Student: The site on the bacterial Z1216 protein is mostly helical, with hydrophobic side chains lying among polar and charged ones. How can a binder cover the greasy parts while leaving the polar groups with partners?

The target sequence is: MTTFSHSSTTPSVSATTASGNNQSQLVATPVPDEQRISFWPQHFGLIPQWVTLEPRVFGWMDRLCEDYCGGIWNLYTLNNGGAFIAPEPDEDDGETWILFNAMNGNRAEMSPEAAGIAACLMTYSHHACRTECYAMTVHYYRLRDYALQHPECSAIMRIID

The starting minibinder, 79 residues long, is: MSYSKYSKTVRIYLEGAVEYFKEEAGDDVDINDPEEFREAILEILEEEGIPEIANDKPAIRIGGIYFTADEIAEYVANR

Predicted structure:
């Protein structure tokens, strides 16, 4: 049983930001090829057992997407300090995959990029619980904030529920 | 100073793998005995459900590079 009663937010009167150019949009930037080898230690190297993160993301992808059979993954940084990986679509720009999370019974159809975000969120949350590491929790929430602004937010959130 | 055939970033990956497998293997395993450490790494790779297959051998993939139990154990023996 995973239903949460939500709490209401109390509205507050907030001043508009003082800046005329407030950049609140989260942006994912692909990591250039020459920087790929340093990605994991640079962004995750202070997290206990960080060398297991990439294989566990692949393991989550296999678990969530039965027809997934490997491929090239791209690495991304977020302008809020987060980082993630996601599969590169093969030949078809419109490619979508069907994911199923047996733990909550939810199914969703999404792009390879969104599937990668879901697999990373599953990996980061479980690793944060496993290690009780604040830095891993921070990575989870930075990626989750990006997922909330993603065009496929509803599909991602249904899977990671 | 230890002499290494691996680049600085690859050594960082190998040291991270050593620390992970040392922690999982426990105090009973002498990581300075390469045969003993290799066997412990193989058991952990099979038990954790993490392994990738590289040339038909269990391996951990880090940053697109595959490291077998032999490679990790030999790294410790030679560092």
């Amino acid at each position: 049983m995973t239903t949460f009663s939500h709490s209401s937010t109390t509205p507050s009167v907030s001043a508009t930001t003082a800046s005329g150019n407030n950049q609140s949009q989260l942006v994912a930037t692909p990591v250039p090829d020459e920087q790929r080898i340093s990605f994991w230690p640079q962004h995750f190297g202070l997290i206990p057992q960080w060398v297991t993160l990439e294989p566990r993301v692949f393991g989550w992808m296999d678990r969530l997407c039965e027809d997934y059979c490997g491929g090239i993954w791209n690495l991304y940084t977020l302008n809020n300090g987060g980082a993630f990986i996601a599969p590169e679509p093969d030949e078809d720009d419109g490619e979508t995959w069907i994911l199923f999370n047996a733990m909550n019974g939810n199914r969703a159809e999404m792009s390879p990029e969104a599937a990668g975000i879901a697999a990373c969120l599953m990996t980061y949350s479980h690793h944060a619980c496993r290690t009780e590491c604040y830095a891993m929790t921070v990575h989870y929430y930075r990626l989750r904030d990006y997922a909330l602004q993603h065009p496929e937010c509803s599909a991602i959130m249904r899977i990671i529920d | 100073m230890s002499y290494s055939k691996y680049s600085k970033t690859v050594r960082i990956y190998l040291e991270g793998a050593v620390e992970y497998f040392k922690e999982e293997a426990g105090d009973d395993v002498d990581i300075n005995d390469p045969e003993e450490f290799r066997e412990a790494i193989l058991e952990i790779l099979e038990e954790e459900g993490i392994p990738e297959i590289a040339n038909d051998k269990p391996a951990i993939r880090i940053g697109g590079i595959y490291f077998t139990a032999d490679e990790i154990a030999e790294y410790v023996a030679n560092r």

Tutor: All the structures and binding outcomes here come from computation, not measurement. I mark target residues as such, and the rest are the binder's. At the start, helix 1 lays Ile12 and Tyr13 against target Pro41 and Trp50, while strand 2 meets target Val51, Pro55 and Phe58. Glu48 forms a salt bridge with target Arg56.

Student: Thr9, in helix 1, rests on target Ile37. What does threonine 9 to glutamate do?

Tutor: Computed binding goes up, and this mutant becomes the working design. Glu9 touches the same isoleucine, so the contacts don't explain the gain.

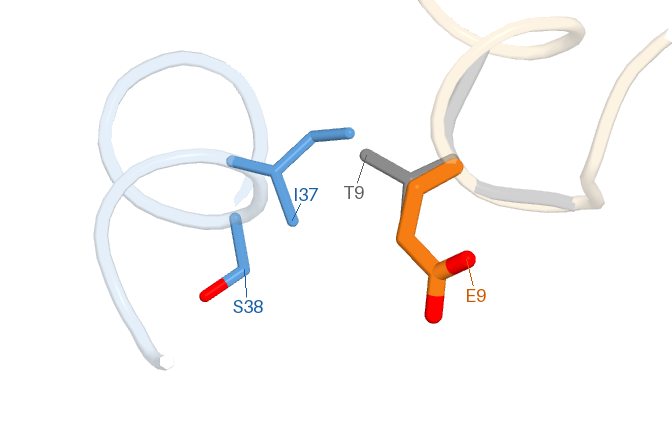
Threonine 9 to glutamate near target Ile37 and Ser38, with the old side chain gray, the new one orange and the target blue. Throughout, dashed lines are the polar contacts of just the one model drawn; a bond that most other predictions lack is treated as absent in the text.

Student: Arg61, in strand 2, lies against target Phe58. What about arginine 61 to asparagine?

Tutor: It is predicted to bind worse, so arginine stays. Asn61 only grazes target Glu54, Pro55 and Phe58, and is probably too short to cover the ring.

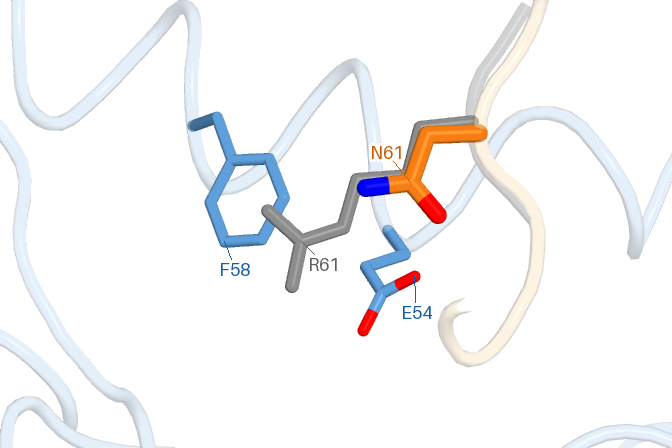
Arginine 61 to asparagine, with target Glu54 and Phe58.

Student: Gly16, in helix 1, just brushes target Val51. And glycine 16 to alanine?

Tutor: Computed binding hardly moves, and glycine stays. Ala16 meets target Trp50 and Val51, and Tyr13 reaches target Trp40, without evident benefit.

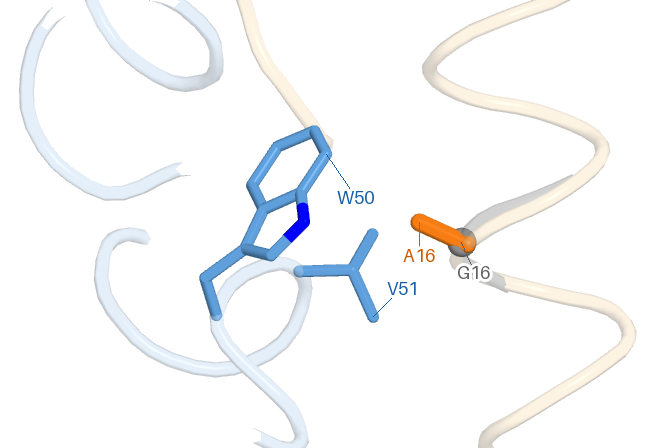
Glycine 16 to alanine, with target Trp50 and Val51.

Student: Take valine 10 to isoleucine, isoleucine 50 to leucine and isoleucine 62 to serine together. Val10 skims target Ile37, loop residue Ile50 sits on target Pro55, and Ile62 in strand 2 touches target Val51.

Tutor: The calculation favors this mutant, and all three mutations enter the working design. The binder shifts, putting Leu50 against target Arg56 and Ser62 against target Phe58, while Ile10 has no stable contact. Tyr66 and the Gly64 backbone gain hydrogen bonds to target Glu54, and Arg61 leaves target Phe58. No single mutation can take the credit.

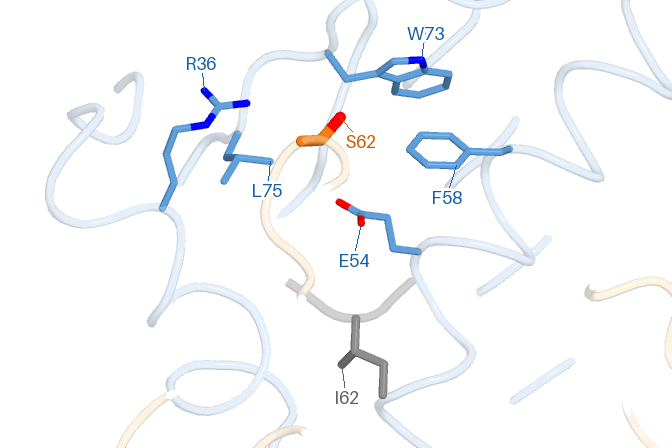
Isoleucine 62 to serine near target Glu54 and Phe58, with the old binder laid onto the new pose.

Student: With Ser62 on target Phe58, what happens on changing serine 62 to isoleucine again?

Tutor: Predicted binding is about the same, so serine stays. The binder shifts, Ile62 regains target Val51, and target Glu54 trades its bond with Tyr66 for a salt bridge with Arg61. This suggests the preceding gain owes more to position 10, position 50 or both.

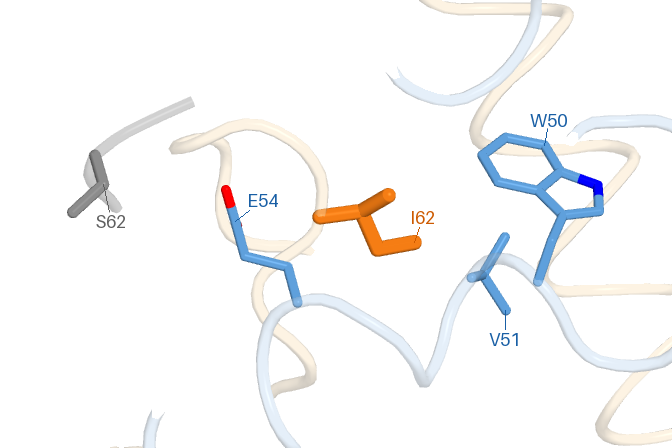
Serine 62 to isoleucine near target Val51 and Glu54, with the old binder laid onto the new pose.

Student: The backbone of loop residue Gly63 hydrogen-bonds to target Glu54. How does glycine 63 to phenylalanine fare?

Tutor: It is disfavored by the calculation and dropped. The ring reaches target Arg36 and Trp73, but the hydrogen bond goes. Glycine may allow a backbone shape or close approach that the bond needs.

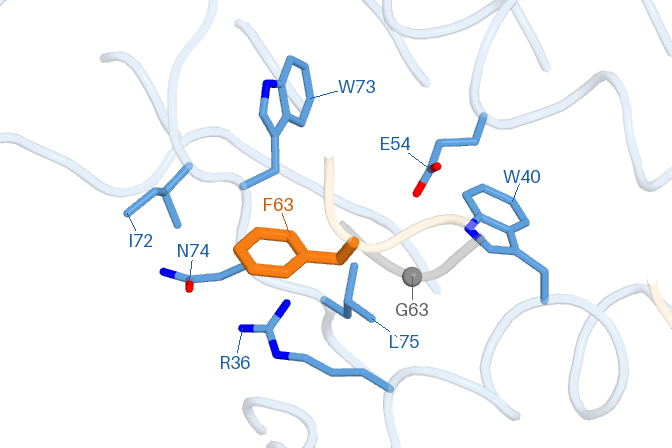
Glycine 63 to phenylalanine, with target Arg36, Glu54 and Trp73.

Student: Arg61 now has no lasting target contact. What about arginine 61 to lysine?

Tutor: That is predicted to be tolerated, with no gain, so arginine remains. Lysine keeps the charge and likewise finds no steady partner.

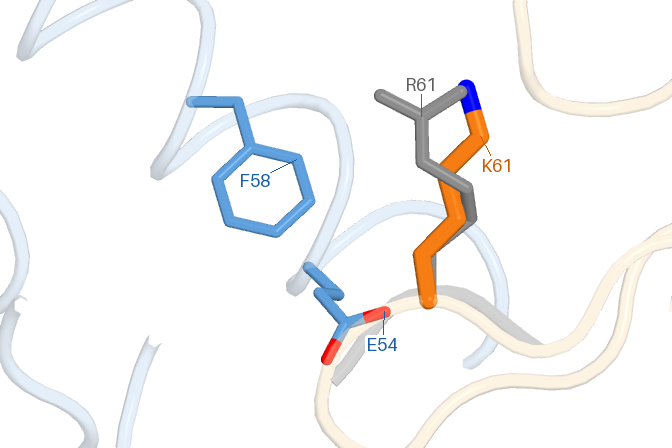
Arginine 61 to lysine, with target Glu54 and Phe58.

Student: Leu50 leans on target Arg56. And leucine 50 to asparagine?

Tutor: Computed binding goes down sharply, and leucine stays. The binder moves, with Asn50 hydrogen-bonding to the backbone of target Tyr68 and touching target Cys69, while Ile12 and Tyr13 lose target Pro41. A hydrophobic side chain here probably helps hold the binder in register.

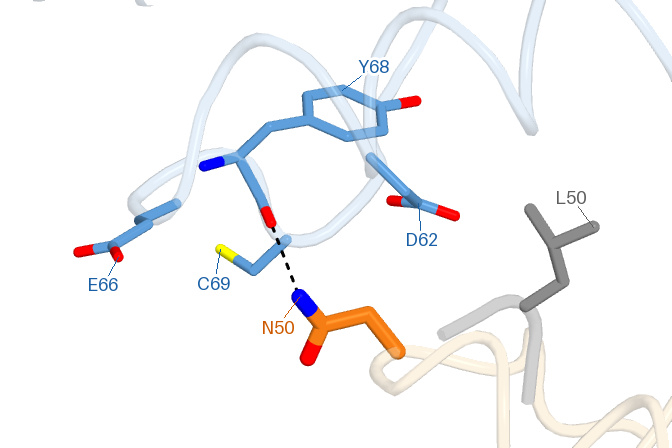
Leucine 50 to asparagine near target Tyr68 and Cys69, with the old binder laid onto the new pose.

Student: Consider tyrosine 20 to leucine, arginine 61 to histidine and glycine 63 to leucine. Tyr20, in helix 1, covers target Gln49 and Thr52, Arg61 is free, and Gly63 bonds to target Glu54.

Tutor: The mutant is predicted to bind worse and is set aside. Leu20 adds target Val51, His61 meets target Phe58, and Leu63 touches target Arg36, Trp40 and Glu54. However, positions 63, 64 and 66 lose their hydrogen bonds to that glutamate, and Glu48 loses its salt bridge. The added packing apparently cannot repay those losses.

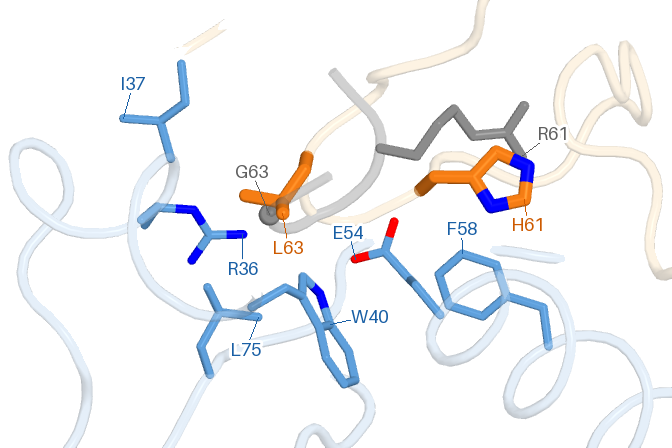
Glycine 63 to leucine and arginine 61 to histidine, with target Arg36, Trp40, Glu54 and Phe58.

Student: What of alanine 17 to valine, tyrosine 20 to asparagine and glycine 64 to lysine? Ala17 grazes target Val51, Tyr20 covers target Gln49 and Thr52, and Gly64 bonds to target Glu54.

Tutor: Together they are predicted to be very damaging, and none is kept. The binder cannot be placed reliably, so no contacts show which is responsible.

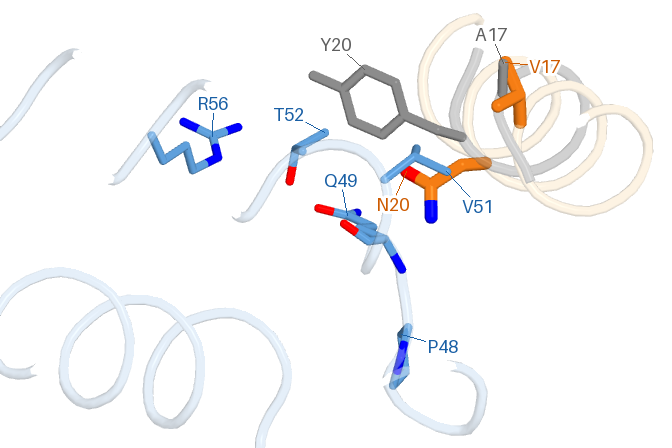
Tyrosine 20 to asparagine and alanine 17 to valine, laid onto the earlier pose near target Gln49, Val51 and Thr52.

Student: Gly16 lightly touches target Trp50 and Val51. What does glycine 16 to methionine do?

Tutor: The calculation strongly disfavors it, so glycine stays. No dependable arrangement emerges. Plausibly the gap admits a methyl group but not a long side chain.

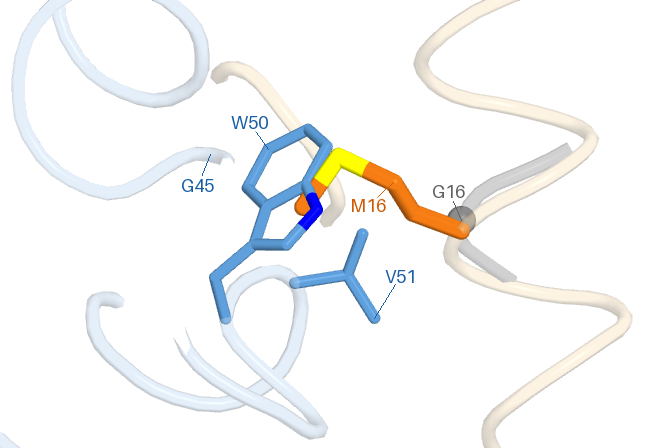
Glycine 16 to methionine, laid onto the earlier pose near target Trp50 and Val51.

Student: And glycine 16 to serine, tyrosine 20 to valine and glutamate 23 to aspartate? Gly16 and Tyr20 sit as before, and Glu23 skims target Gln49.

Tutor: This mutant is predicted to bind far worse and is dropped. In a shifted pose, Ser16 bonds to the backbone of target Val51, Val20 meets target Thr52, Pro55 and Arg56, and Asp23 pairs with that arginine. Ile12 loses target Pro41 and Tyr13 loses target Trp40, so the new contacts may come at the cost of helix 1's fit.

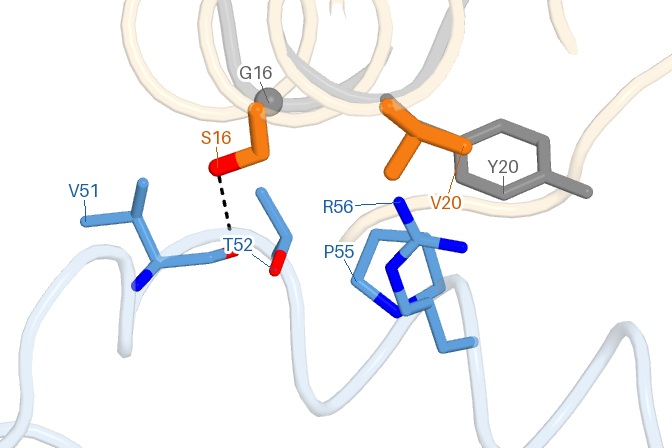
Tyrosine 20 to valine and glycine 16 to serine near target Val51, Thr52 and Arg56, with the old binder laid onto the new pose.

Student: What about glutamate 23 to histidine, at that slight contact with target Gln49?

Tutor: Computed binding holds level, and glutamate stays. His23 is just as marginal, and Glu24 loses its hydrogen bond to target Gln49 at no apparent cost.

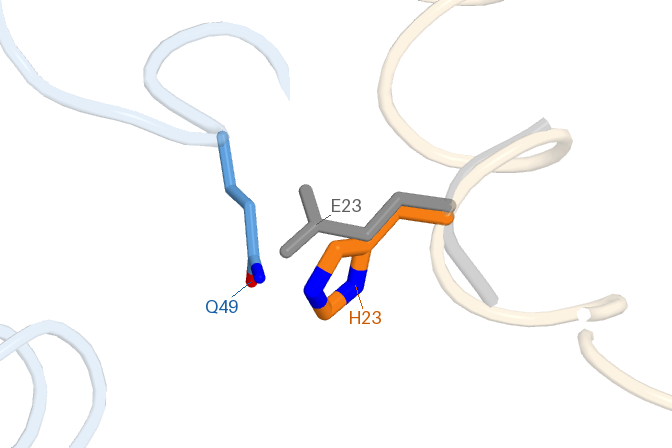
Glutamate 23 to histidine, with target Gln49.

Student: Ser62 rests on target Phe58. How does serine 62 to tyrosine fare?

Tutor: Computed binding goes down steeply, so serine remains. The binder shifts, Tyr62 scarcely reaches target Glu54, and Gly64 and Tyr66 lose their bonds to it. Since isoleucine fits here, the ring is probably too bulky.

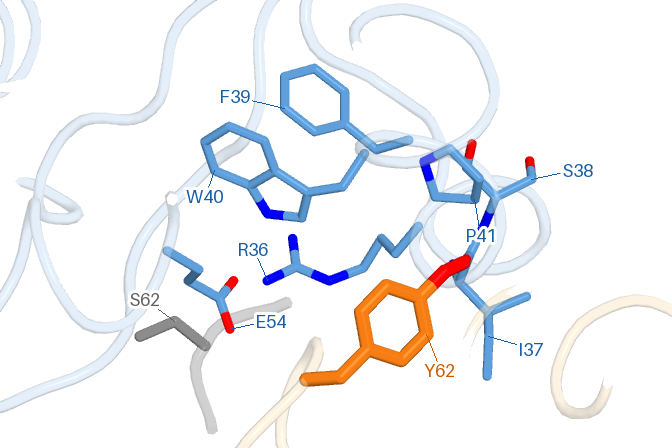
Serine 62 to tyrosine near target Trp40 and Glu54, with the old binder laid onto the new pose.

Student: Take tyrosine 13 to methionine, glutamate 52 to phenylalanine and serine 62 to tryptophan. Tyr13 bonds to the backbone of target Ile37 and nestles among target Ile37, Trp40, Pro41 and Trp50. Glu52, in strand 1, brushes target Pro55, and Ser62 touches target Phe58.

Tutor: The set is strongly disfavored by the calculation and discarded. There is no trustworthy pose. Losing the Tyr13 ring and crowding position 62 are both plausible causes, but this mutant cannot separate them.

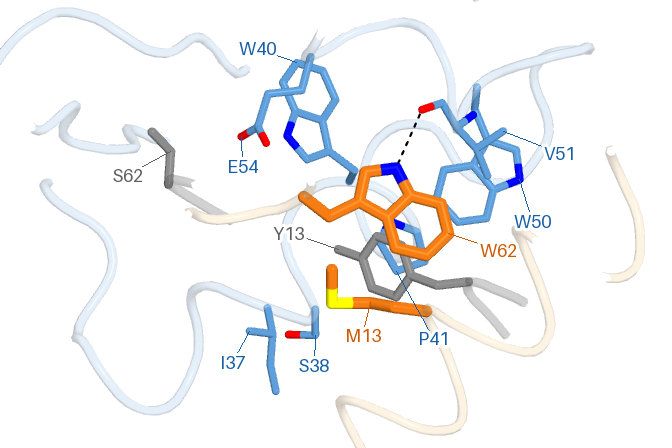
Tyrosine 13 to methionine and serine 62 to tryptophan, with target Ile37, Trp40, Pro41 and Trp50.

Student: Pro51, in a loop, makes no steady contact with the target. What about proline 51 to leucine?

Tutor: It is predicted to bind far better, and becomes the working design. Leu51 has no steady contact either, but the binder shifts. Ser62 now sits against target Val51 and hydrogen-bonds to its backbone, while Tyr66 releases target Glu54 and Pro55. Proline restricts the backbone, so replacing it may let the loop settle differently.

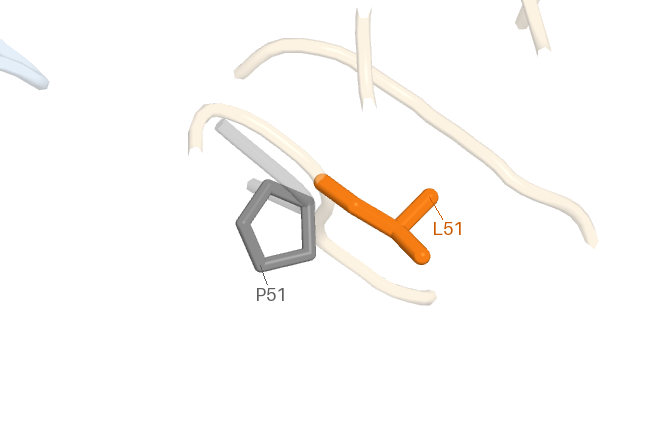
Proline 51 to leucine, with no target residue close enough to draw.

Student: Leu50 now lies on target Thr52 and Pro55. And leucine 50 to isoleucine?

Tutor: That is predicted to be severely damaging, so leucine stays. The mutant has no reliable placement, although the starting design accommodates isoleucine here. Perhaps branching next to the backbone suits the earlier loop but not the one containing Leu51.

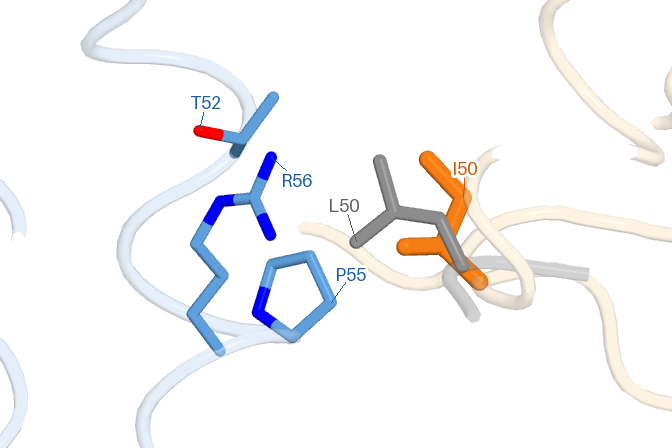
Leucine 50 to isoleucine, laid onto the earlier pose near target Thr52, Pro55 and Arg56.

Student: Gly16 still grazes target Trp50 and Val51. What does glycine 16 to alanine do in this background?

Tutor: Computed binding is again essentially unchanged, and glycine is kept. The methyl group fits against both residues but seems to add little.

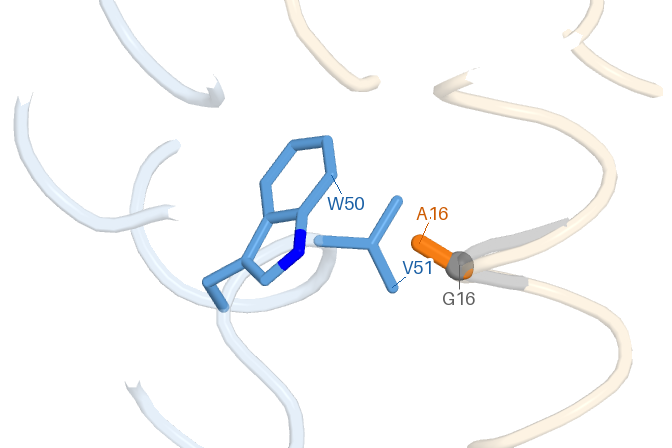
Glycine 16 to alanine, with target Trp50 and Val51.

Student: Glu24, in helix 1, now only brushes target Gln49. What about glutamate 24 to serine?

Tutor: It is predicted to be neutral and is not carried forward. Ser24 has no stable contact, suggesting this edge contributes little.

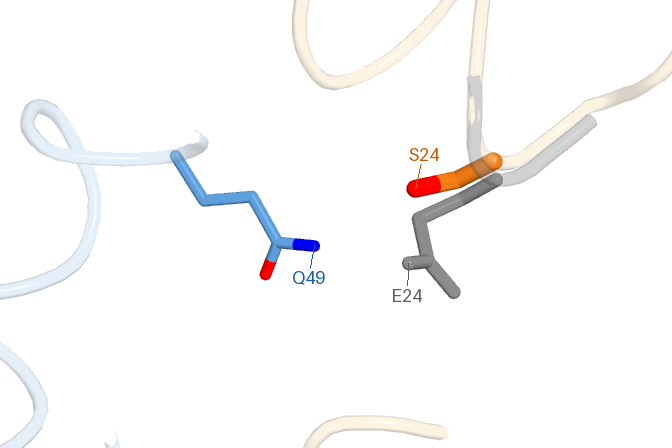
Glutamate 24 to serine, with target Gln49.

Student: Which design ranks highest overall?

Tutor: The one with Glu9, Ile10, Leu50, Leu51 and Ser62. Its interface is modelled with confidence, and it is predicted to bind far better than the start.

Its sequence is: MSYSKYSKEIRIYLEGAVEYFKEEAGDDVDINDPEEFREAILEILEEEGLLEIANDKPAIRSGGIYFTADEIAEYVANR

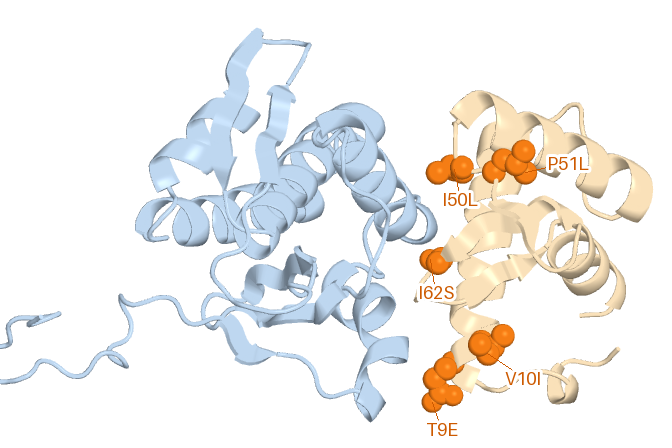
The whole final complex, with the target pale blue, the binder pale orange and side chains that differ from the start as orange spheres.

Student: So what does this target want from a binder?

Tutor: The predictions favor hydrophobic cover combined with backbone hydrogen bonds. On helix 1, aliphatic Ile12 and aromatic Tyr13 cover the patch around target Pro41 and Trp50, and Tyr20 covers target Gln49 and Thr52, though no mutant tests these three singly. Beside target Ile37, glutamate is preferred to threonine at position 9. Position 16 is best kept as glycine or alanine, while 23 and 24 appear permissive.

Elsewhere, the predictions favor leucine at 50 against target Thr52 and Pro55, leucine over proline at 51, and a long side chain such as arginine at 61 near target Phe58. The top design also keeps Glu48 paired with target Arg56, a compact Ser62 at target Val51, and glycines at 63 and 64 offering their backbones to target Glu54. The calculation argues against asparagine at 50 or 61, isoleucine at 50 in the final loop, bulk at 16 or 63, and aromatic rings at 62.